Scientist: The target is an IS200/IS605 family transposase from Cyanophyceae. The site is a beta sheet with its neighbouring loops and a helix near the C-terminus, and the design is a 76-residue minibinder.

Target sequence: MASRKGSHSVFSIHLHLVFVTKYRRKAIIAPMLEQLHEIFASVCIKTKCRLIEFSGEVDHVHLLIDFHPDNNLSVLVGSLKSSSSRIIQKEFSEHLSTFYSKPVLWSSSYYVASTGGAPIERIKQYIQSQEVPKE

Starting binder: NEEEENEEYVMETLAAAVDGKEEEVTEKIEKMSSKQFKILKDKLEEIHKEEGIFELGKGVTKDEMIAIFEAMMSMQ

Predicted starting complex, target first:
């Protein structure tokens, strides 16, 4: 559990983010993941957030972010996607051209959810609540 | 009725995801009707809305949703 202290209170806001490659192409390679990690960490630092965990596969990445409540979520997501897309397209342009005819990386879709635990656990709790009659 | 059957199909997909059945989740999402897929998106919003932050980007496709579920099933 990661938390930040302010004044006389302690709070923690954790965001799970998933970005998917455009058309779900299997375009992500290991050196790209290494650079994505650095880019996402840097964007987080600049916005008073912290990248807690980062992982990825060939067609998507997952970020766990300690989110500072003074931030606008849309701006943070936009910064993460635009910065990574711009840099990765420049550094890996030849590689990406084998997957895309236009200079793209990310789908317009994404997943963001705040949670105290894993997103799948929240889904489990919801299913269980539907098995009990409501008042 | 058709509405209840559509919701049941979506709930079965969510249950498969909770159980880590990646192949079943993939197959079920691929086979969803447009109505079932809309219900899935609405359910995800309902599930996460109580903590106040949830977003799913506009125009999410079935393939992209499958990748999102793979990520969720692999998370701690």
């Amino acid at each position: 559990m990661a938390s930040r202290k302010g004044s006389h209170s302690v709070f923690s806001i954790h965001l799970h983010l998933v970005f998917v490659t455009k058309y779900r192409r299997k375009a992500i390679i290991a050196p790209m993941l290494e650079q994505l990690h650095e880019i996402f960490a840097s964007v987080c630092i600049k916005t008073k957030c912290r990248l807690i965990e980062f992982s990825g596969e060939v067609d998507h990445v997952h970020l766990l972010i300690d989110f500072h409540p003074d931030n606008n979520l849309s701006v943070l997501v936009g910064s993460l996607k635009s910065s990574s897309s711009r840099i990765i397209q420049k550094e890996f342009s030849e590689h990406l051209s084998t997957f895309y005819s236009k200079p793209v990386l990310w789908s317009s879709s994404y997943y963001v959810a705040s949670t105290g635990g894993a997103p799948i656990e929240r889904i489990k709790q919801y299913i269980q609540s539907q098995e009990v009659p409501k008042e | 009725n058709e509405e209840e059957e559509n919701e049941e199909y979506v709930m079965e997909t969510l249950a498969a995801a909770v159980d880590g059945k990646e192949e079943e989740v993939t197959e079920k999402i691929e086979k969803m009707s447009s109505k079932q897929f809309k219900i899935l998106k609405d359910k995800l919003e309902e599930i996460h809305k109580e903590e106040g932050i949830f977003e799913l980007g506009k125009g999410v496709t079935k393939d992209e949703m499958i990748a999102i579920f793979e990520a969720m099933m692999s998370m701690q």

How do they fit together?

Colleague: Every structure and outcome we discuss is computed, not measured. The binder's first and third helices meet the target helix running from P119 to Q130. Its strand pairs with the target's around V112 and S114, and its fourth helix lies across the sheet, reaching the target's R24.

Scientist: Each step starts from the best design so far, the parent sequence. What happens with E51->I? This binder loop glutamate forms a salt bridge with the target's R122.

Colleague: It ranks worse. Isoleucine still touches R122, but the salt bridge is gone and the binder shifts. The charge pair probably helps position this loop.

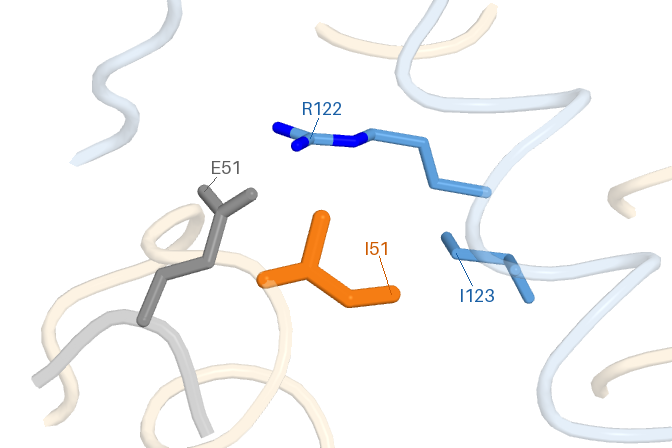
Binder substitution E51->I near target R122 and I123, with the old binder overlaid on the new pose, the old side chain gray, the new one orange and target residues blue. Here and below, any dashes link polar atoms that lie close in one sampled model; the text follows the consensus of the predictions, so the two can differ.

Scientist: And L14->V? In the binder's first helix, L14 rests against the target's I123 and I127.

Colleague: Predicted affinity falls sharply. Valine keeps both partners and reaches target K124, but binder K43 loses target Y126, and binder I47 loses target R122. A shorter, beta-branched side chain may change how these helices sit together.

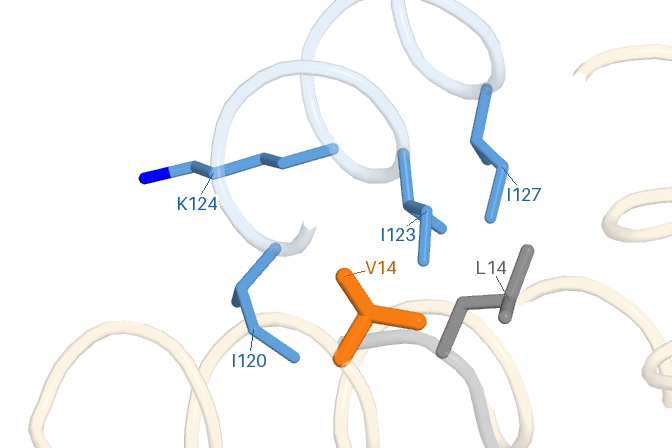
Binder L14->V beside target I123, K124 and I127.

Scientist: K43, in the binder's third helix, lies against target Y126 and hydrogen-bonds to it. What does K43->G do?

Colleague: The variant is inferior by the score. Glycine makes no lasting target contact, and binder E46 also loses its hydrogen bond to Y126. The likely cost is less support around that ring, perhaps with a looser helix.

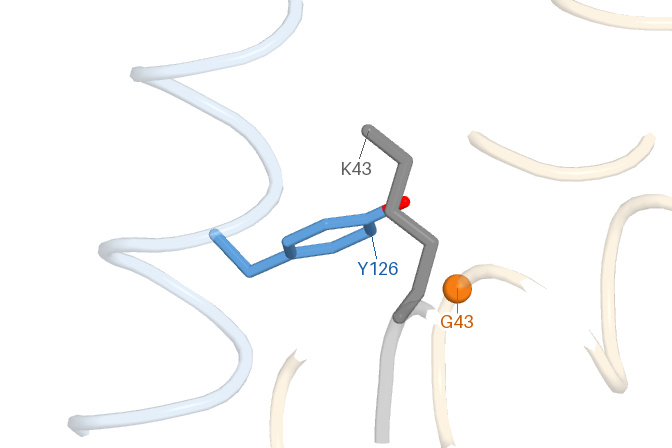
Binder K43->G with target Y126.

Scientist: Further along that helix, H48 hydrogen-bonds to target Y111 and touches A113, P119 and R122. How about H48->E?

Colleague: Predicted affinity is essentially unchanged, so the parent sequence stays. Glutamate keeps the bond to Y111 and trades the packing for a salt bridge with R122. Gain and loss seem to balance.

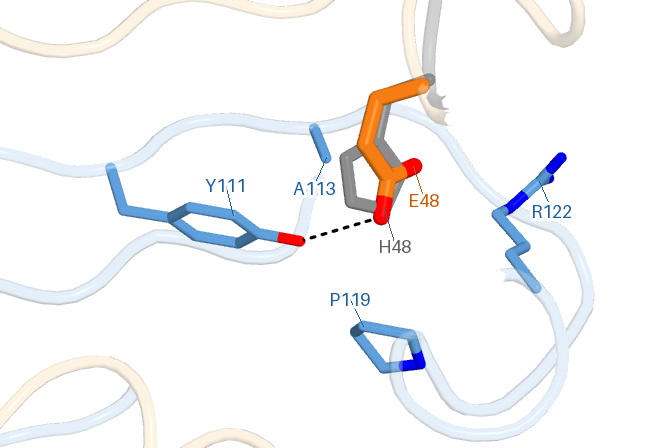
Binder H48->E among target Y111, A113, P119 and R122.

Scientist: Its neighbour I47 sits against the target's R122, I123 and Y126. What comes of I47->L?

Colleague: Predicted affinity is lower. Leucine retains I123 and Y126 but loses R122, the binder moves, and its H48 no longer bonds to target Y111. These side chains are the same size, so the position of the branch probably matters.

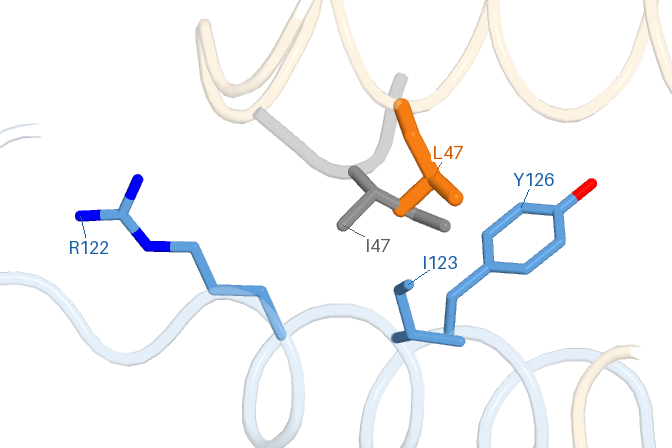
Binder I47->L facing target R122, I123 and Y126.

Scientist: In the binder's fourth helix, E64 touches target V20 and hydrogen-bonds to S107 and S109. What about E64->K?

Colleague: That ranks worse. Lysine stays in touch with the same residues but bonds only to S107, while the binder's backbone at positions 58 to 60 picks up S109. The serine-rich loop may prefer a carboxylate that can accept its hydrogen bonds.

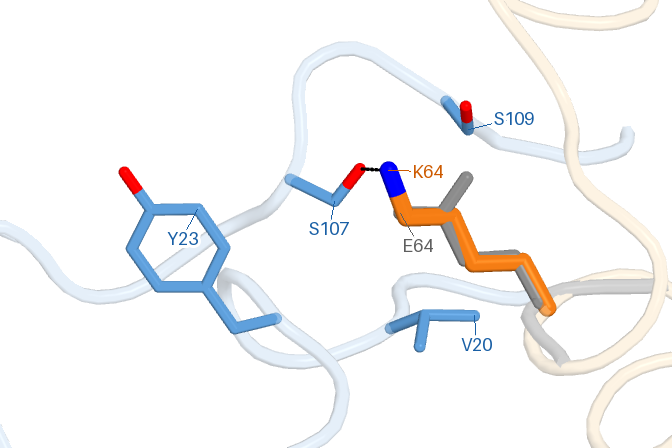
Binder E64->K near target V20, S107 and S109.

Scientist: The next step is E22->K/M72->F. Binder E22, in the second helix, has no stable target contact, while M72, in the fourth, meets target Y111, P119 and I123.

Colleague: Predicted affinity rises, and both substitutions enter the parent sequence. K22 stays off the interface, and F72 keeps methionine's partners. A rigid ring may fill the hydrophobic space between the target's sheet and helix better, but neither substitution is tested alone, so neither can take the credit.

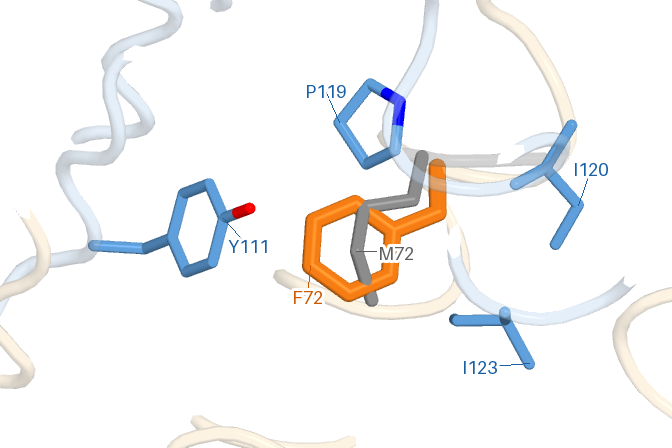
Binder M72->F among target Y111, P119 and I123.

Scientist: How does I53->L/I66->Y fare? I53, in the binder's strand, touches target L15 and pairs with the backbone of S114. I66, in the fourth helix, leans on target R24.

Colleague: It is far inferior by the score. Leucine keeps those partners and adds target F67, and tyrosine still meets R24. The contacts don't explain the drop.

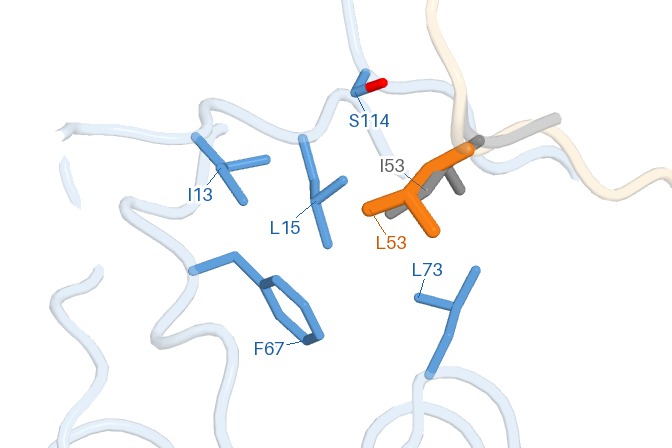
Binder I53->L near target L15, F67 and S114.

Scientist: A67, also in the binder's fourth helix, nestles against target V20 and R24. What follows from A67->D?

Colleague: Predicted affinity is far lower, and the binder can no longer be placed reliably, so there are no new contacts to interpret. Aspartate plausibly brings too much bulk and charge into a tight spot near the target's acidic D59.

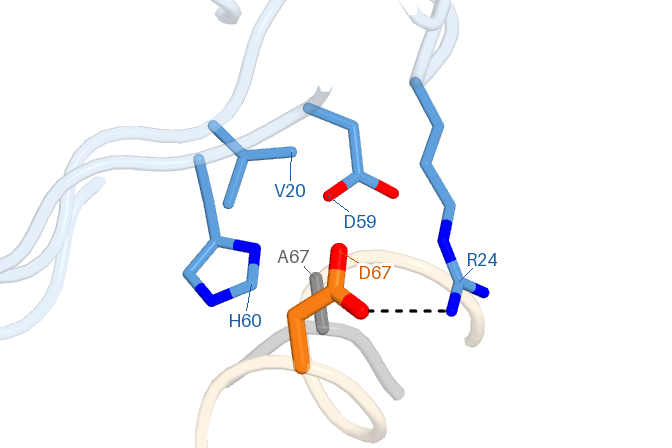
Binder A67->D with target V20, R24, D59 and H60.

Scientist: Now L14->V/F54->S. In this parent sequence, L14 touches target I123, Y126 and I127, and the strand residue F54 lies on target Y111.

Colleague: The pair ranks far worse. Valine loses Y126, and serine only grazes target Y111, V112 and A113. Both may thin the hydrophobic packing, but L14->V was already very costly alone, so serine's share is unclear.

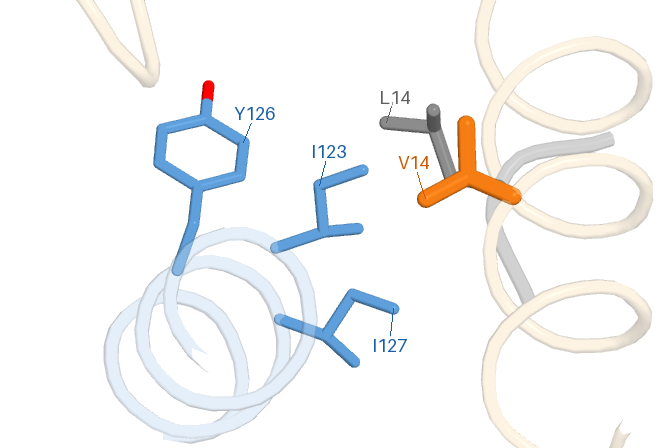
Binder L14->V beside target I123, Y126 and I127.

Scientist: What about M11->N/E51->N? M11, in the binder's first helix, covers target Y126, I127 and Q130. Binder E51 now meets target S114 and T115, besides its salt bridge with R122.

Colleague: Predicted affinity falls. N11 has no persistent contact with the target, and N51 offers R122 a hydrogen bond in place of the charge pair. Either loss could contribute.

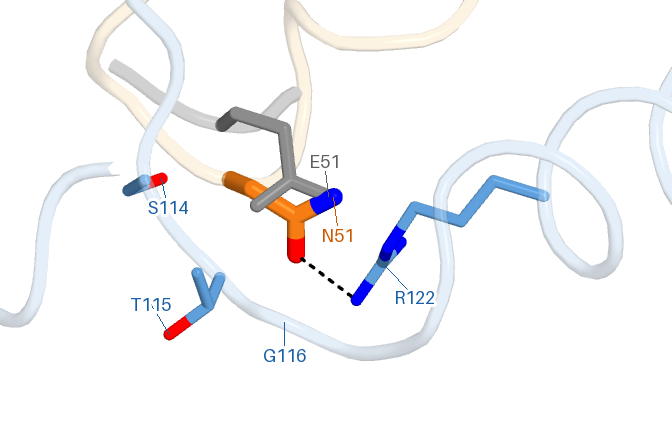
Binder E51->N near target S114, T115 and R122.

Scientist: Back to binder F54, which rests on target Y111. What does F54->Y give?

Colleague: It is superior by the score and becomes the parent sequence. The ring stays on Y111, while the backbone hydrogen bond to target S114 passes from binder E51 to G52, and binder I53 reaches target V112. The hydroxyl shows no bond of its own to the target, so the benefit may lie in how the strand settles.

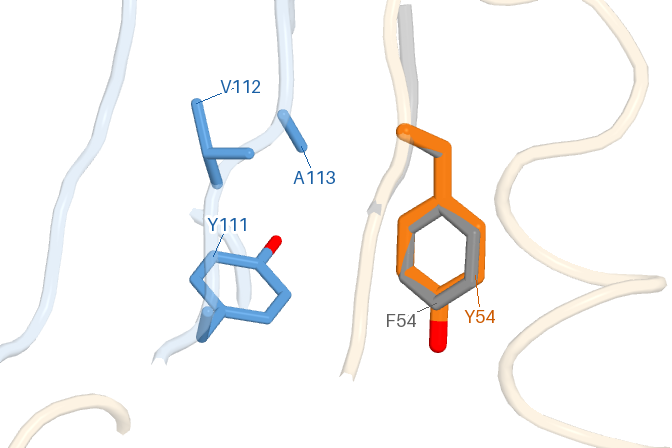
Binder F54->Y alongside target Y111, V112 and A113.

Scientist: And E64->D? The binder's glutamate currently hydrogen-bonds to target S107 and S109.

Colleague: Predicted affinity is higher, and D64 is carried forward. Aspartate bonds only to S107, but the backbone of binder G57 gains hydrogen bonds to target S109 and Y110. A shorter acid may leave the binder's loop room to approach while still satisfying S107.

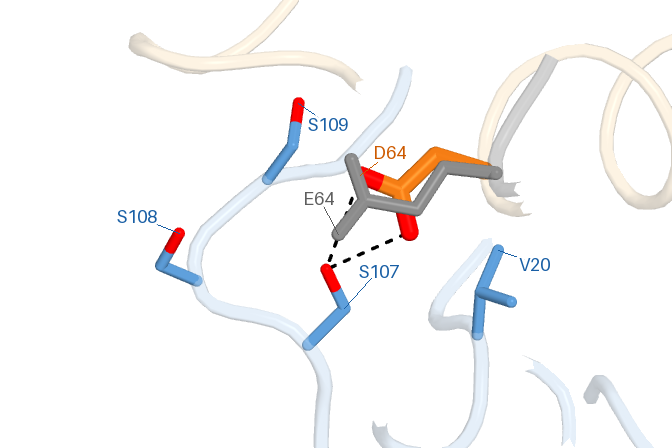
Binder E64->D by target S107, S108 and S109.

Scientist: Binder H48 now contacts just target Y111, through packing and a hydrogen bond. How does H48->F compare?

Colleague: It ranks about the same, and histidine stays. Phenylalanine gives up the hydrogen bond but spreads over target Y111, P119, R122 and I123. Broader packing apparently makes up for the polar contact.

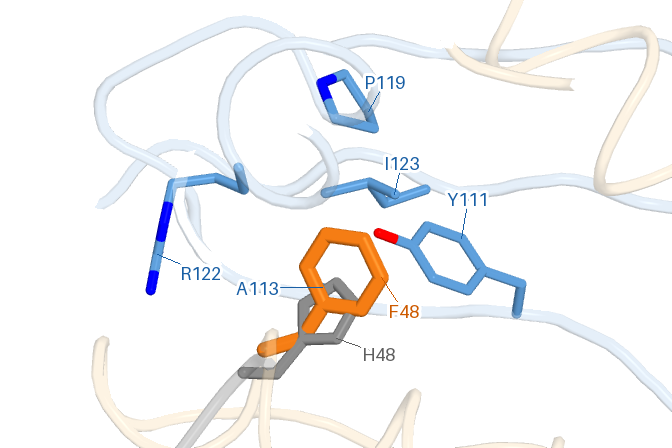
Binder H48->F among target Y111, P119, R122 and I123.

Scientist: What of E51->D? Here the binder's glutamate touches target T115 and forms its salt bridge with R122.

Colleague: Predicted affinity holds level, so E51 remains. Aspartate preserves the salt bridge and lies against target S114 and T115. Taken with the isoleucine and asparagine variants, this suggests that charge matters more here than length.

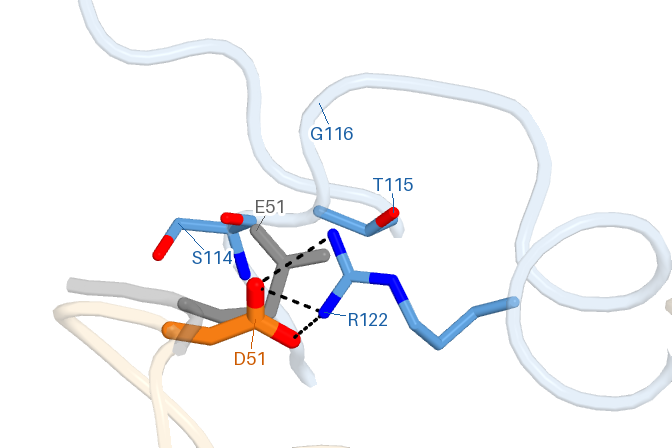
Binder E51->D near target S114, T115 and R122.

Scientist: Then I53->L by itself. Binder I53 now touches target L15 and F67, with its backbone bonded to S114.

Colleague: There is no real difference by the score, and isoleucine is kept. Leucine maintains those contacts and adds target L73. That casts suspicion on I66->Y in the earlier pair, though the parent sequence has changed since then.

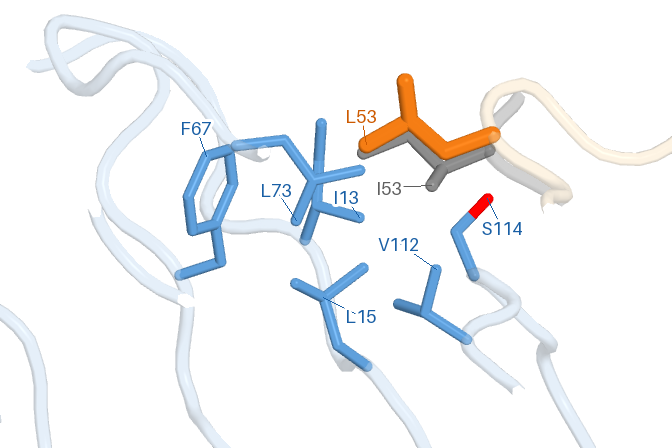
Binder I53->L with target L15, F67, L73 and S114.

Scientist: What happens with G57->K/D64->Y? The binder's loop glycine bonds through its backbone to target S109 and Y110, and D64 bonds to target S107.

Colleague: Predicted affinity falls steeply. Tyrosine makes extensive contact, including hydrogen bonds to the backbone of target V18, S109 and Y110, but K57 merely brushes the target loop. Lysine may disfavor the turn that glycine allows, or tyrosine may crowd the binder's loop away. This step can't separate the two.

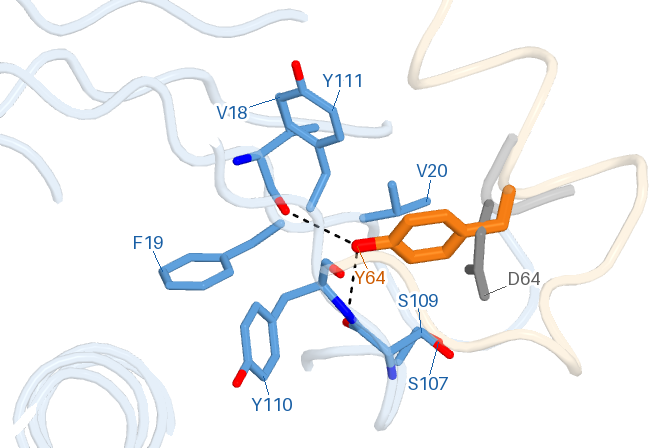
Binder D64->Y among target V18, V20, S107, S109 and Y110.

Scientist: And A67->G, where the binder's alanine sits against target V20, R24 and H60?

Colleague: The ranking hardly moves, and alanine stays. Glycine only skims those residues, while binder E70 regains a salt bridge with R24, which may compensate. Given the aspartate result, being small and uncharged seems more important than having the methyl group.

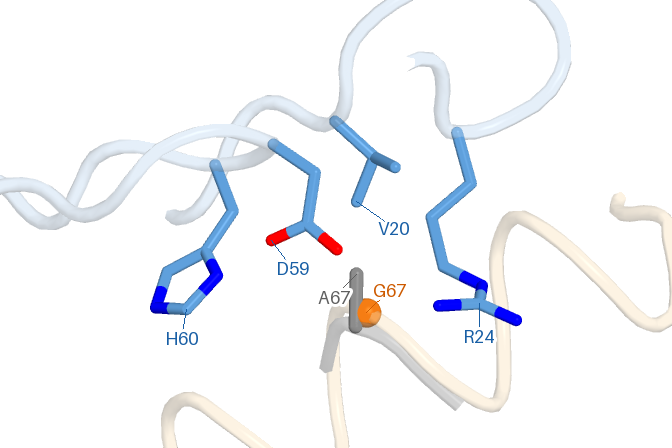
Binder A67->G near target V20, R24 and H60.

Scientist: Which design comes out best overall?

Colleague: The one carrying E22->K/F54->Y/E64->D/M72->F. It ranks far better than the start, and its interface is predicted with confidence.

Final binder: NEEEENEEYVMETLAAAVDGKKEEVTEKIEKMSSKQFKILKDKLEEIHKEEGIYELGKGVTKDDMIAIFEAFMSMQ

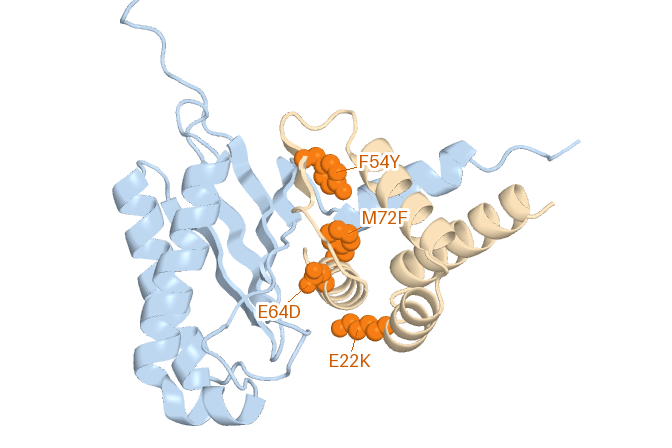
The whole final complex, with the target pale blue, the binder pale orange and side chains that differ from the start as orange spheres.

Scientist: So what does this target want from a binder?

Colleague: The predictions favor hydrophobic cover for the target's I123, Y126 and I127, supplied by binder M11, L14 and I47, with K43 supporting Y126. They also favor an acid at binder position 51, facing target R122.

Along the sheet, they favor a strand paired with target V112 and S114, carrying isoleucine or leucine at 53 and tyrosine at 54. Binder Y54 and F72 both meet target Y111, though F72's own contribution is unresolved. Binder position 48 accepts histidine, glutamate or phenylalanine. By the target's serine loop, the best arrangement has aspartate at binder position 64 and glycine at 57, while 67 should stay small and neutral.

On the binder, the predictions argue against valine at 14, glycine at 43, leucine at 47, an uncharged residue at 51, lysine at 64 and aspartate at 67. Tyrosine at 64 or 66 is suspect too, on the evidence of paired substitutions only. Extra contacts alone don't ensure higher predicted affinity, so check whether a new side chain leaves the neighbouring backbone hydrogen bonds intact.